Sequence changes in a minibinder against a DUF5655 domain-containing protein

The target is a DUF5655 domain-containing protein from Actinomycetes.

Target sequence: MSEMDTAPGIAARCRADGGLTEATLGELRDELGYRKLGRWVLAEIAETLKATGLGFFPSHRLNAELNTEPRQWQTVWIYARDGGSRARVIDAVLQPDDCDVRAELDVIGTKNLAALTPQQRLDRIKEIVDA

Starting minibinder: NEEEEEEDEDDDDGDRELRLALRQVLEMIERAKRAGPEAADILRDLRILYPSIREQLAARRAARA

Computed backbone of the complex, before any changes:
């Protein structure tokens, strides 16, 4: 039930870049059909990204109270919130109340040892011991 | 420990959460390094996140000054 598919170019670009891409405020403004980076435009950009299943950081770049003189060359990072491992790690950092940060830390540390070949497991154990 | 405020009389919960996030990102980076090439994309993402979170914290503190 998404009401807004207003940023199909940035969503596709984000997927093509592996789930994380950098975009300028000017690009985001243009994709949404605005001509200026007005105070309301920053909020519209942020809401449209959220509505299309995308996250962004750092958050202050799209907050008119903190970014009082937005410039079209400023950038934000855009990531796909698709539930994949990269997205979950980013969300664990940016949205800790919604995520089990300790579980994501543990996943990174073990990296699914059960999915590794025997040689890969030995290499991981060696790195841990040699550390 | 990149930076830690020793005297925090006016710290708010948002600043504290961002400082915690910075510590967690550093730990995640170390774990991603140990996980090897399967975590290379995660490691890249974390290295992009770290300076962005530092900038976000700085912007919040500047807004209160």
């Amino acid at each position: 039930m998404s009401e807004m598919d207003t940023a199909p170019g940035i969503a596709a670009r984000c997927r093509a870049d592996g789930g994380l891409t950098e975009a300028t405020l000017g690009e985001l403004r243009d994709e949404l059909g605005y001509r200026k980076l007005g105070r309301w435009v920053l909020a519209e950009i942020a809401e449209t990204l959220k509505a299309t299943g995308l996250g962004f950081f750092p958050s202050h770049r799209l907050n008119a109270e903190l970014n009082t003189e937005p410039r079209q060359w400023q950038t934000v990072w855009i990531y796909a919130r698709d539930g994949g491992s990269r997205a979950r790690v980013i969300d664990a950092v940016l949205q800790p109340d919604d995520c089990d940060v300790r579980a994501e830390l543990d996943v990174i540390g073990t990296k699914n040892l059960a999915a590794l070949t025997p040689q890969q497991r030995l290499d991981r154990i060696k790195e841990i011991v040699d550390a | 420990n990149e930076e830690e405020e020793e005297e925090d009389e006016d710290d708010d919960d948002g600043d504290r959460e961002l400082r915690l996030a910075l510590r967690q990102v550093l730990e995640m980076i170390e774990r991603a390094k140990r996980a090897g090439p399967e975590a290379a994309d995660i490691l890249r993402d974390l290295r992009i996140l770290y300076p962005s979170i530092r900038e976000q914290l700085a912007a919040r503190r500047a807004a209160r000054a």

All structures and effects described here are computed predictions, and no binding was measured.

In the E55K variant, the predicted interaction with the target is greatly weakened relative to the parent sequence, meaning the best design so far. Glu55, on the binder's second helix, rests against target His60, hydrogen bonds to it and forms a salt bridge with Arg61. Lysine loses these contacts and places a positive charge near Arg61, so repulsion probably compounds the loss. The change is discarded.

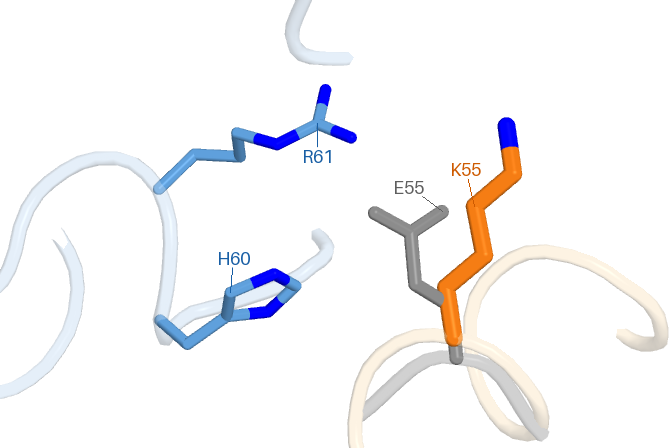
E55K beside target His60 and Arg61, with the old side chain in gray, the new one in orange and target residues in blue. Only one of the repeated predictions is pictured each time, with dashes for its possible hydrogen bonds; the text follows the consensus of the predictions, so the two can differ.

For the E55D variant, predicted binding deteriorates. Aspartate keeps the negative charge but is one methylene shorter, and it makes no consistent contact with the target. Nearby, binder Ala59 also loses its contact with target His60. The charge seems of little use without the length to reach this patch, and Glu55 stays.

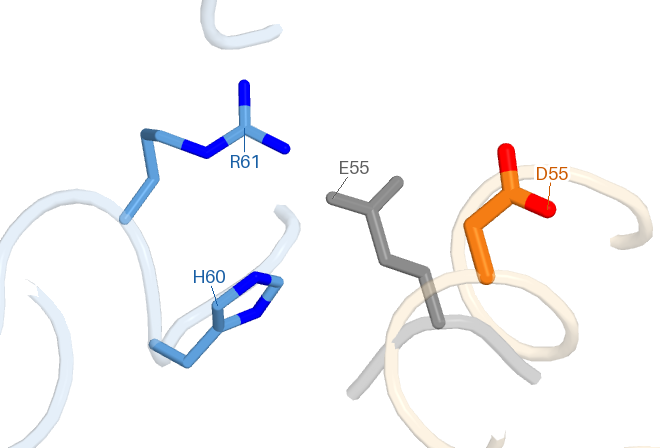
E55D with target His60 and Arg61.

M28F appears to improve predicted binding to the target. Met28, on the binder's first helix, lies against target Val93, Leu105 and Ile108. Phenylalanine retains these neighbors and also reaches Val89, Ala92, Val101 and Glu104. The broad, rigid ring probably fills this largely hydrophobic pocket more completely than the flexible methionine. This design becomes the parent sequence.

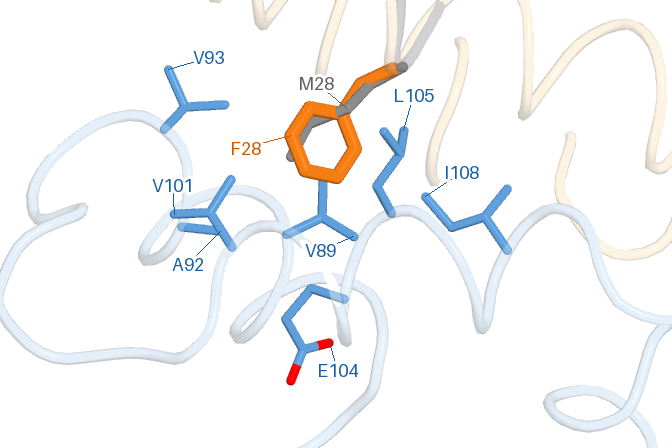
M28F among target Val89, Ala92, Val93, Val101, Glu104, Leu105 and Ile108.

In a word, the prediction for Q24V is better. Gln24, one turn from Phe28 on the binder, only grazes target Ala92 and Val101, whereas valine sits against Val93 and Val101. A compact nonpolar side chain plausibly suits these valines better than a polar amide. Elsewhere, binder Leu20 gains contact with target Pro96, while binder Asp41 loses its salt bridge to target Arg86. Q24V is carried forward with M28F.

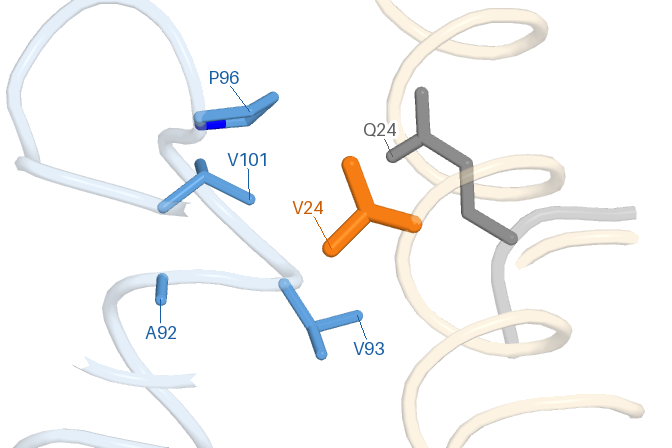
Q24V with target Ala92, Val93, Pro96 and Val101.

Relative to the parent sequence, R31K seems to leave predicted complex formation unaffected. Arg31, on the binder's first helix, lies across target Leu105 and Ile108. Lysine does the same and adds hydrogen bonds to the backbone of Leu105 and Asp106, without evident benefit. Both residues offer a long aliphatic stem and a positive tip, which may make them interchangeable here. Arg31 is retained.

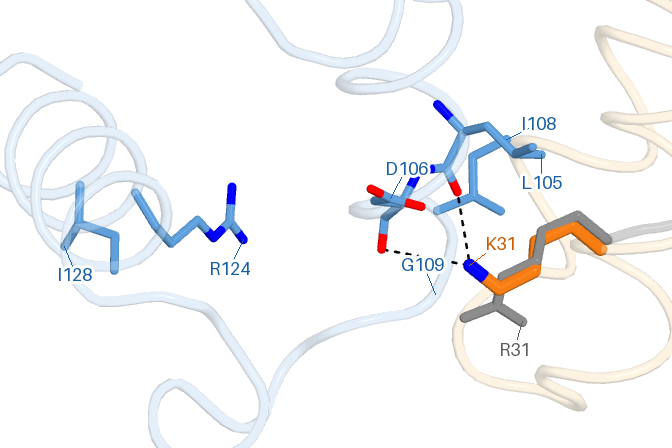
R31K with target Leu105, Asp106, Ile108, Gly109, Arg124 and Ile128.

The binder with R44Y/Q56R is expected to bind less avidly than the parent sequence. On the second helix, Tyr44 removes a positive charge near target Arg86 and contacts target Leu20, which looks favorable in isolation. Arg56 keeps the contact with target Pro58 and a hydrogen bond to Ser59, but loses Gln56's close fit against Ser59 and its bond to that residue's backbone. This loss may outweigh the gain, although the two changes cannot be separated. Neither is kept.

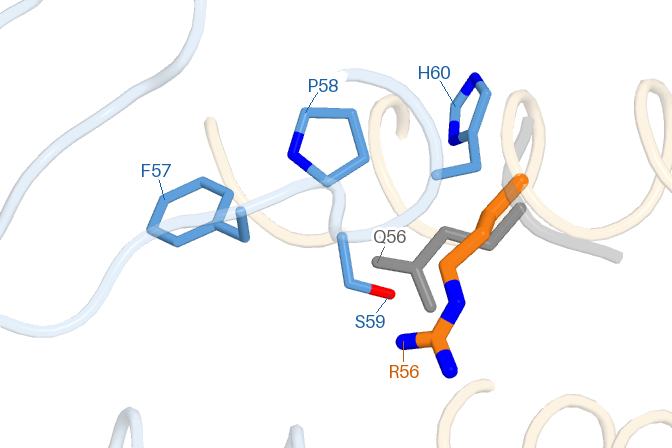
Q56R with target Phe57, Pro58, Ser59 and His60.

In the S52A variant, the modelled interaction with the target is preserved. Ser52, on the binder's second helix, sits against target Phe57 and Pro58, and alanine does likewise. The serine hydroxyl has no hydrogen bond to the target, which probably explains why it is dispensable. The parent sequence is unchanged.

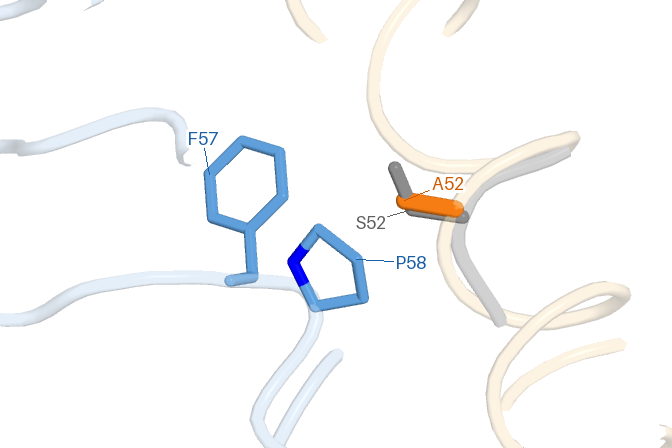
S52A with target Phe57 and Pro58.

For the R31W/A32I variant, predicted binding deteriorates sharply. Trp31 contacts target Leu105 and Gly109 but gives up Ile108, which Ile32, like the alanine before it, only brushes. Binder Phe28 also loses contact with target Glu104 and Ile108. The added bulk on the first helix may lift the phenylalanine partly out of its pocket, though neither change can be blamed individually. Both are discarded.

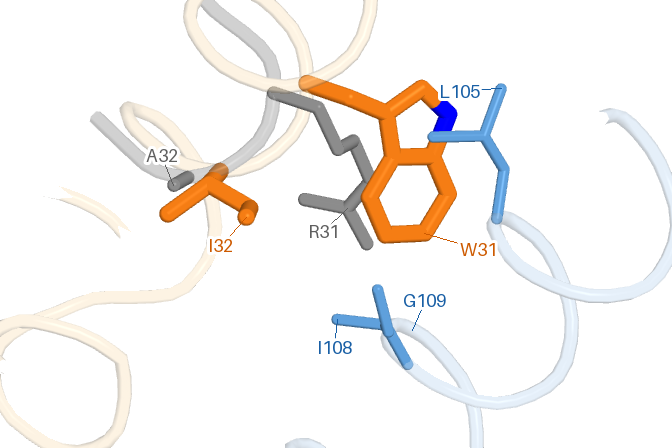
R31W/A32I with target Leu105, Ile108 and Gly109, with the old binder laid onto the new pose.

D45P appears to impair predicted binding to the target. Asp45, on the binder's second helix, touches target Leu20 and forms a salt bridge with Arg86. Proline lies against Arg86 and Ile90 but has no charge with which to pair. It also lacks the backbone amide hydrogen that a helix uses for hydrogen bonding, so local strain may add to the cost. Asp45 stays.

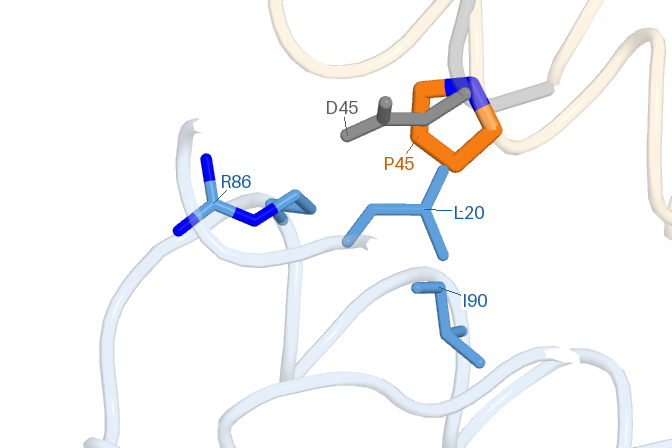
D45P with target Leu20, Arg86 and Ile90.

The one-word summary of the prediction for A35Y/E38L is worse. Ala35, on the binder's first helix, makes only glancing contact with target Ile108 and Gly109. Tyrosine rests on both, and its backbone hydrogen bonds to target Arg124. In the binder's loop, Leu38 exchanges the glutamate's contact with target Lys111 for Asn112, Leu116 and Arg124. The interface broadens, so the contacts do not explain the decline. The pair is not kept.

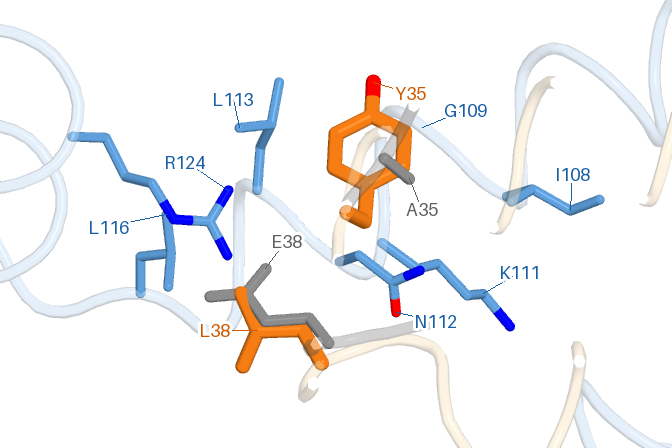
A35Y/E38L with target Ile108, Gly109, Lys111, Asn112, Leu113, Leu116 and Arg124.

Compared with the parent sequence, D45N seems to disfavor complex formation in the model. Asparagine is nearly the same size as aspartate and lies against target Leu20 and Arg86, but its neutral amide cannot form the salt bridge. Because shape changes so little, this design points more directly than D45P to the value of a negative charge at this position. The change is discarded.

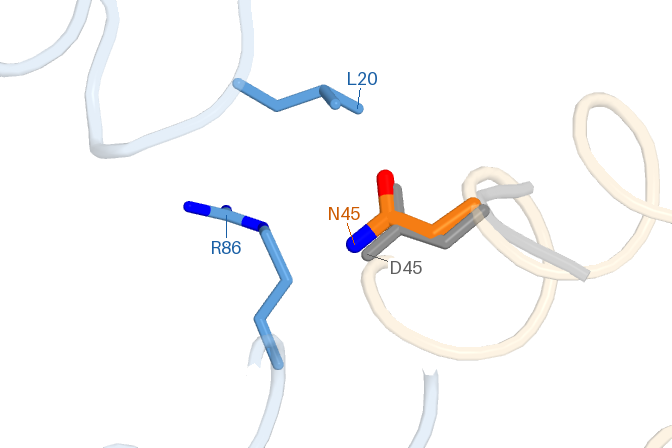
D45N with target Leu20 and Arg86.

The binder with F28L is expected to bind far less avidly than the parent sequence. Of the pocket that the phenylalanine occupies, leucine contacts only target Leu105, and binder Arg31 loses its hold on target Ile108 as well. Together with M28F, this suggests that hydrophobicity alone is insufficient and that the side chain must be large enough to span the pocket. Phe28 stays.

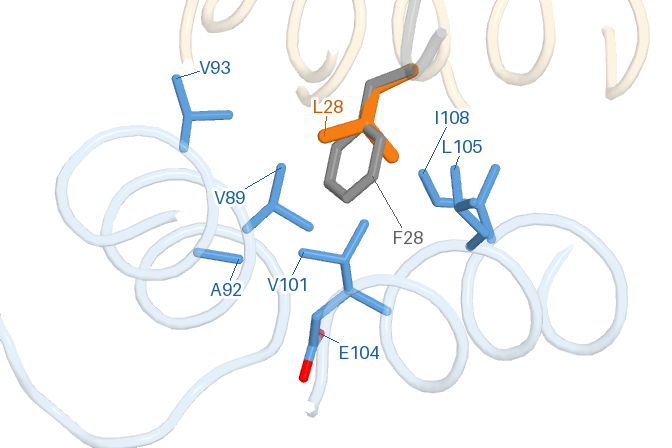
F28L among target Val89, Ala92, Val93, Val101, Glu104, Leu105 and Ile108.

In the E55M variant, the predicted interaction with the target is maintained. Methionine gives up the hydrogen bond to target His60 and the salt bridge with Arg61, yet still rests on His60. Both the aspartate and the lysine lost that contact. The position therefore seems to need a side chain that reaches the histidine without bringing positive charge near Arg61, while the salt bridge is replaceable. With no gain, Glu55 is retained.

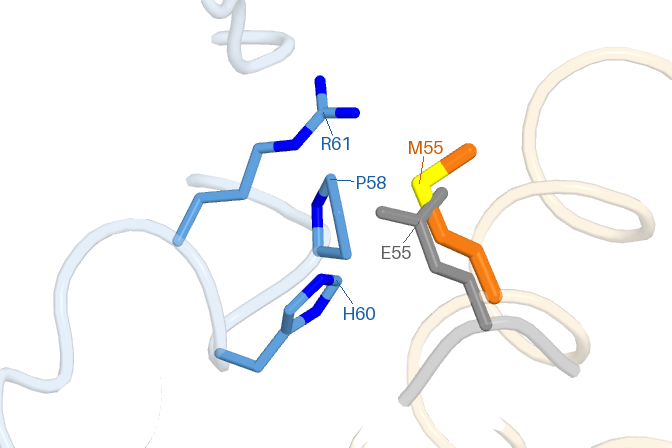
E55M with target Pro58, His60 and Arg61.

For the R31D variant, modelled binding declines. Aspartate still touches target Leu105 but no longer reaches Ile108, which both arginine and lysine cover. It also brings a negative charge to a part of the target that includes Asp106. Lost reach is a likely cause, possibly aided by the charge reversal, and the change is not kept.

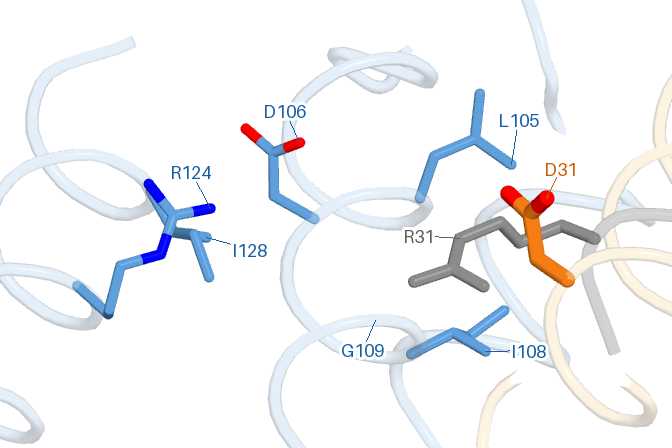
R31D with target Leu105, Asp106, Ile108, Gly109, Arg124 and Ile128.

S52L appears to have no appreciable effect on predicted binding. Leucine lies against target Phe57 and Pro58, just as serine and alanine do. The site evidently has room for a larger side chain, but the extra carbons find no new partner, which suggests a fairly open surface. The parent sequence keeps Ser52.

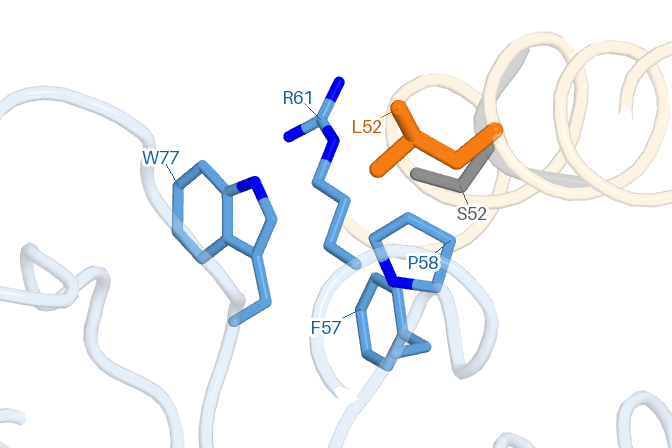
S52L with target Phe57, Pro58, Arg61 and Trp77.

Put in a word, the prediction for E27Q/E38D is neutral. On the binder's first helix, Gln27 settles against target Leu105, which the glutamate only skims. In the loop, the shorter Asp38 contacts target Gly109 in place of Lys111. These modest shifts at the edge of the interface either matter little or cancel, and neither change is carried forward.

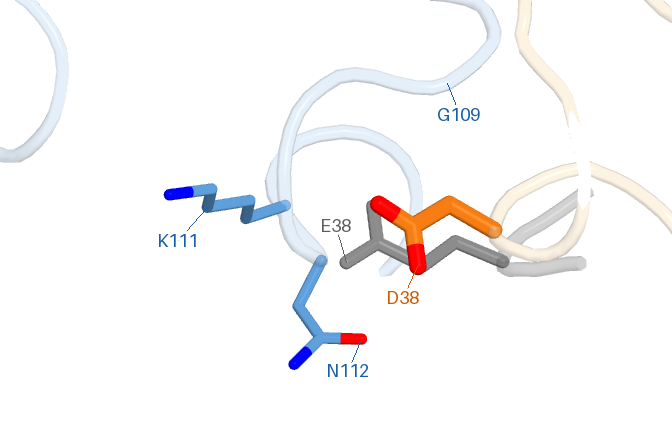
E38D with target Gly109, Lys111 and Asn112.

Relative to the parent sequence, E27Y/D45E seems to disfavor predicted complex formation. Despite its size, Tyr27 makes no more than the glutamate's marginal contact with target Leu105. Glu45 keeps both the contact with target Leu20 and the salt bridge with Arg86, so lost charge pairing cannot be the cause. The longer acid may fit less well, or the tyrosine may be responsible, and the contacts do not settle which. Both changes are discarded.

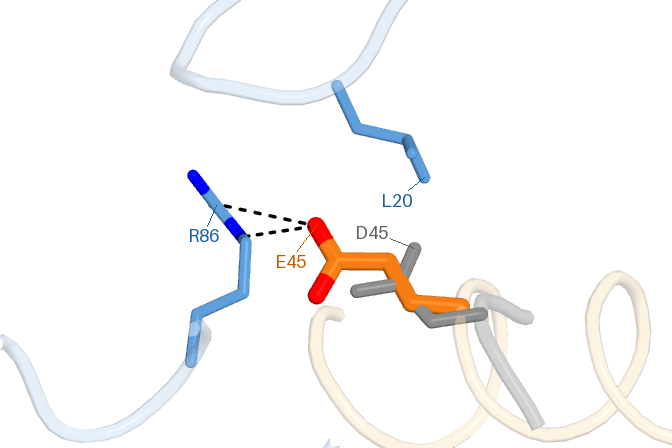
D45E with target Leu20 and Arg86.

The binder with A59G is predicted to bind less avidly than the parent sequence. The methyl group of Ala59, toward the end of the binder's second helix, rests on target His60, and glycine makes no lasting contact. Glycine also favors helices much less than alanine does, so both the missing contact and a looser helix may contribute. Ala59 stays.

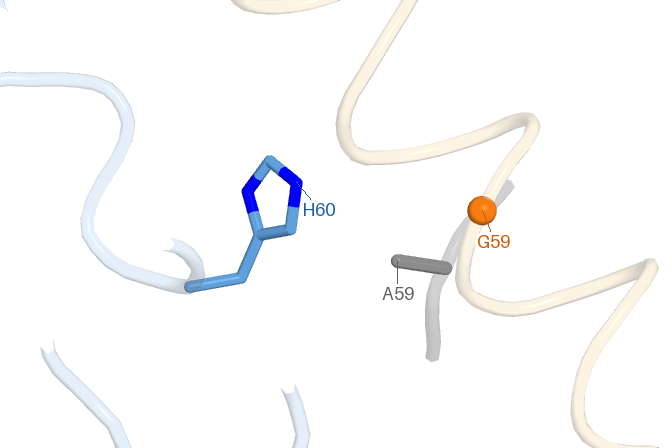
A59G with target His60.

In the A21Q/S52A variant, the predicted interaction with the target is strengthened. Ala21, on the binder's first helix, scarcely reaches target Val93 and Pro96. Glutamine extends along Leu94 and Pro96 and hydrogen bonds to the Leu94 backbone, while binder Val24 also gains contact with Pro96. Ala52 keeps the serine's contacts with target Phe57 and Pro58. Since S52A alone was neutral in the same parent sequence, the gain most likely comes from Gln21. Both changes are kept.

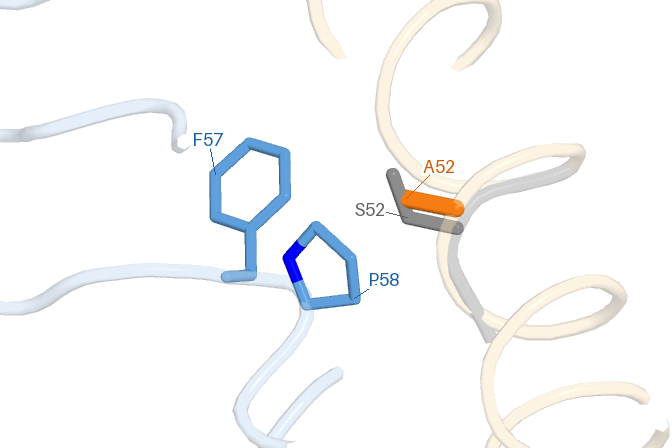
S52A, from the A21Q/S52A design, with target Phe57 and Pro58.

The best design overall is A21Q/Q24V/M28F/S52A. It is predicted to bind far better than the starting minibinder, and its interface is modelled with confidence.

Final minibinder: NEEEEEEDEDDDDGDRELRLQLRVVLEFIERAKRAGPEAADILRDLRILYPAIREQLAARRAARA

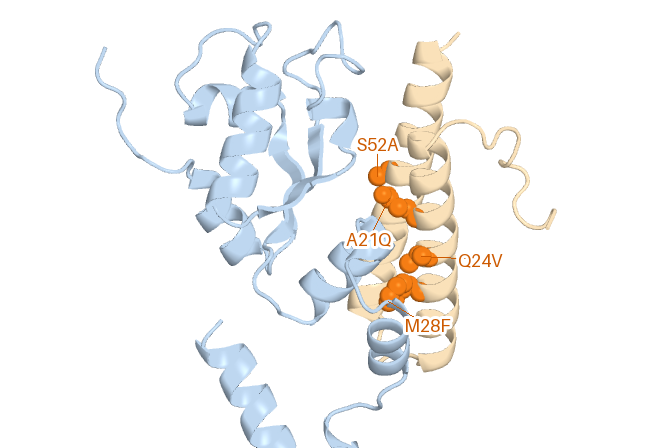
The final complex, with the target in pale blue, the binder in pale orange and side chains that differ from the start as orange spheres.

The predictions favor a binder whose first helix covers the hydrophobic surface between target Val89 and Ile108. This calls for a large aromatic residue at binder position 28, a compact nonpolar one at 24, a glutamine at 21 that reaches the backbone of target Leu94, and arginine or lysine at 31 to lie across target Leu105 and Ile108.

On the second helix, the predictions favor Asp45 opposite target Arg86, and glutamate or methionine at 55 together with Ala59 against target His60. Binder Gln56 hydrogen bonds to target Ser59, and binder Ile48 and Leu49 cover target Phe57 and its neighbors, although none of these was varied alone. Position 52 accepts serine, alanine or leucine.

The predictions disfavor leucine at binder position 28, aspartate at 31 or 55, lysine at 55, loss of the charge at 45 and glycine at 59. The bulkier pairs tried at 31/32 and 35/38 also fare worse, the latter despite adding contacts, so a larger interface is not in itself a guide to stronger predicted binding.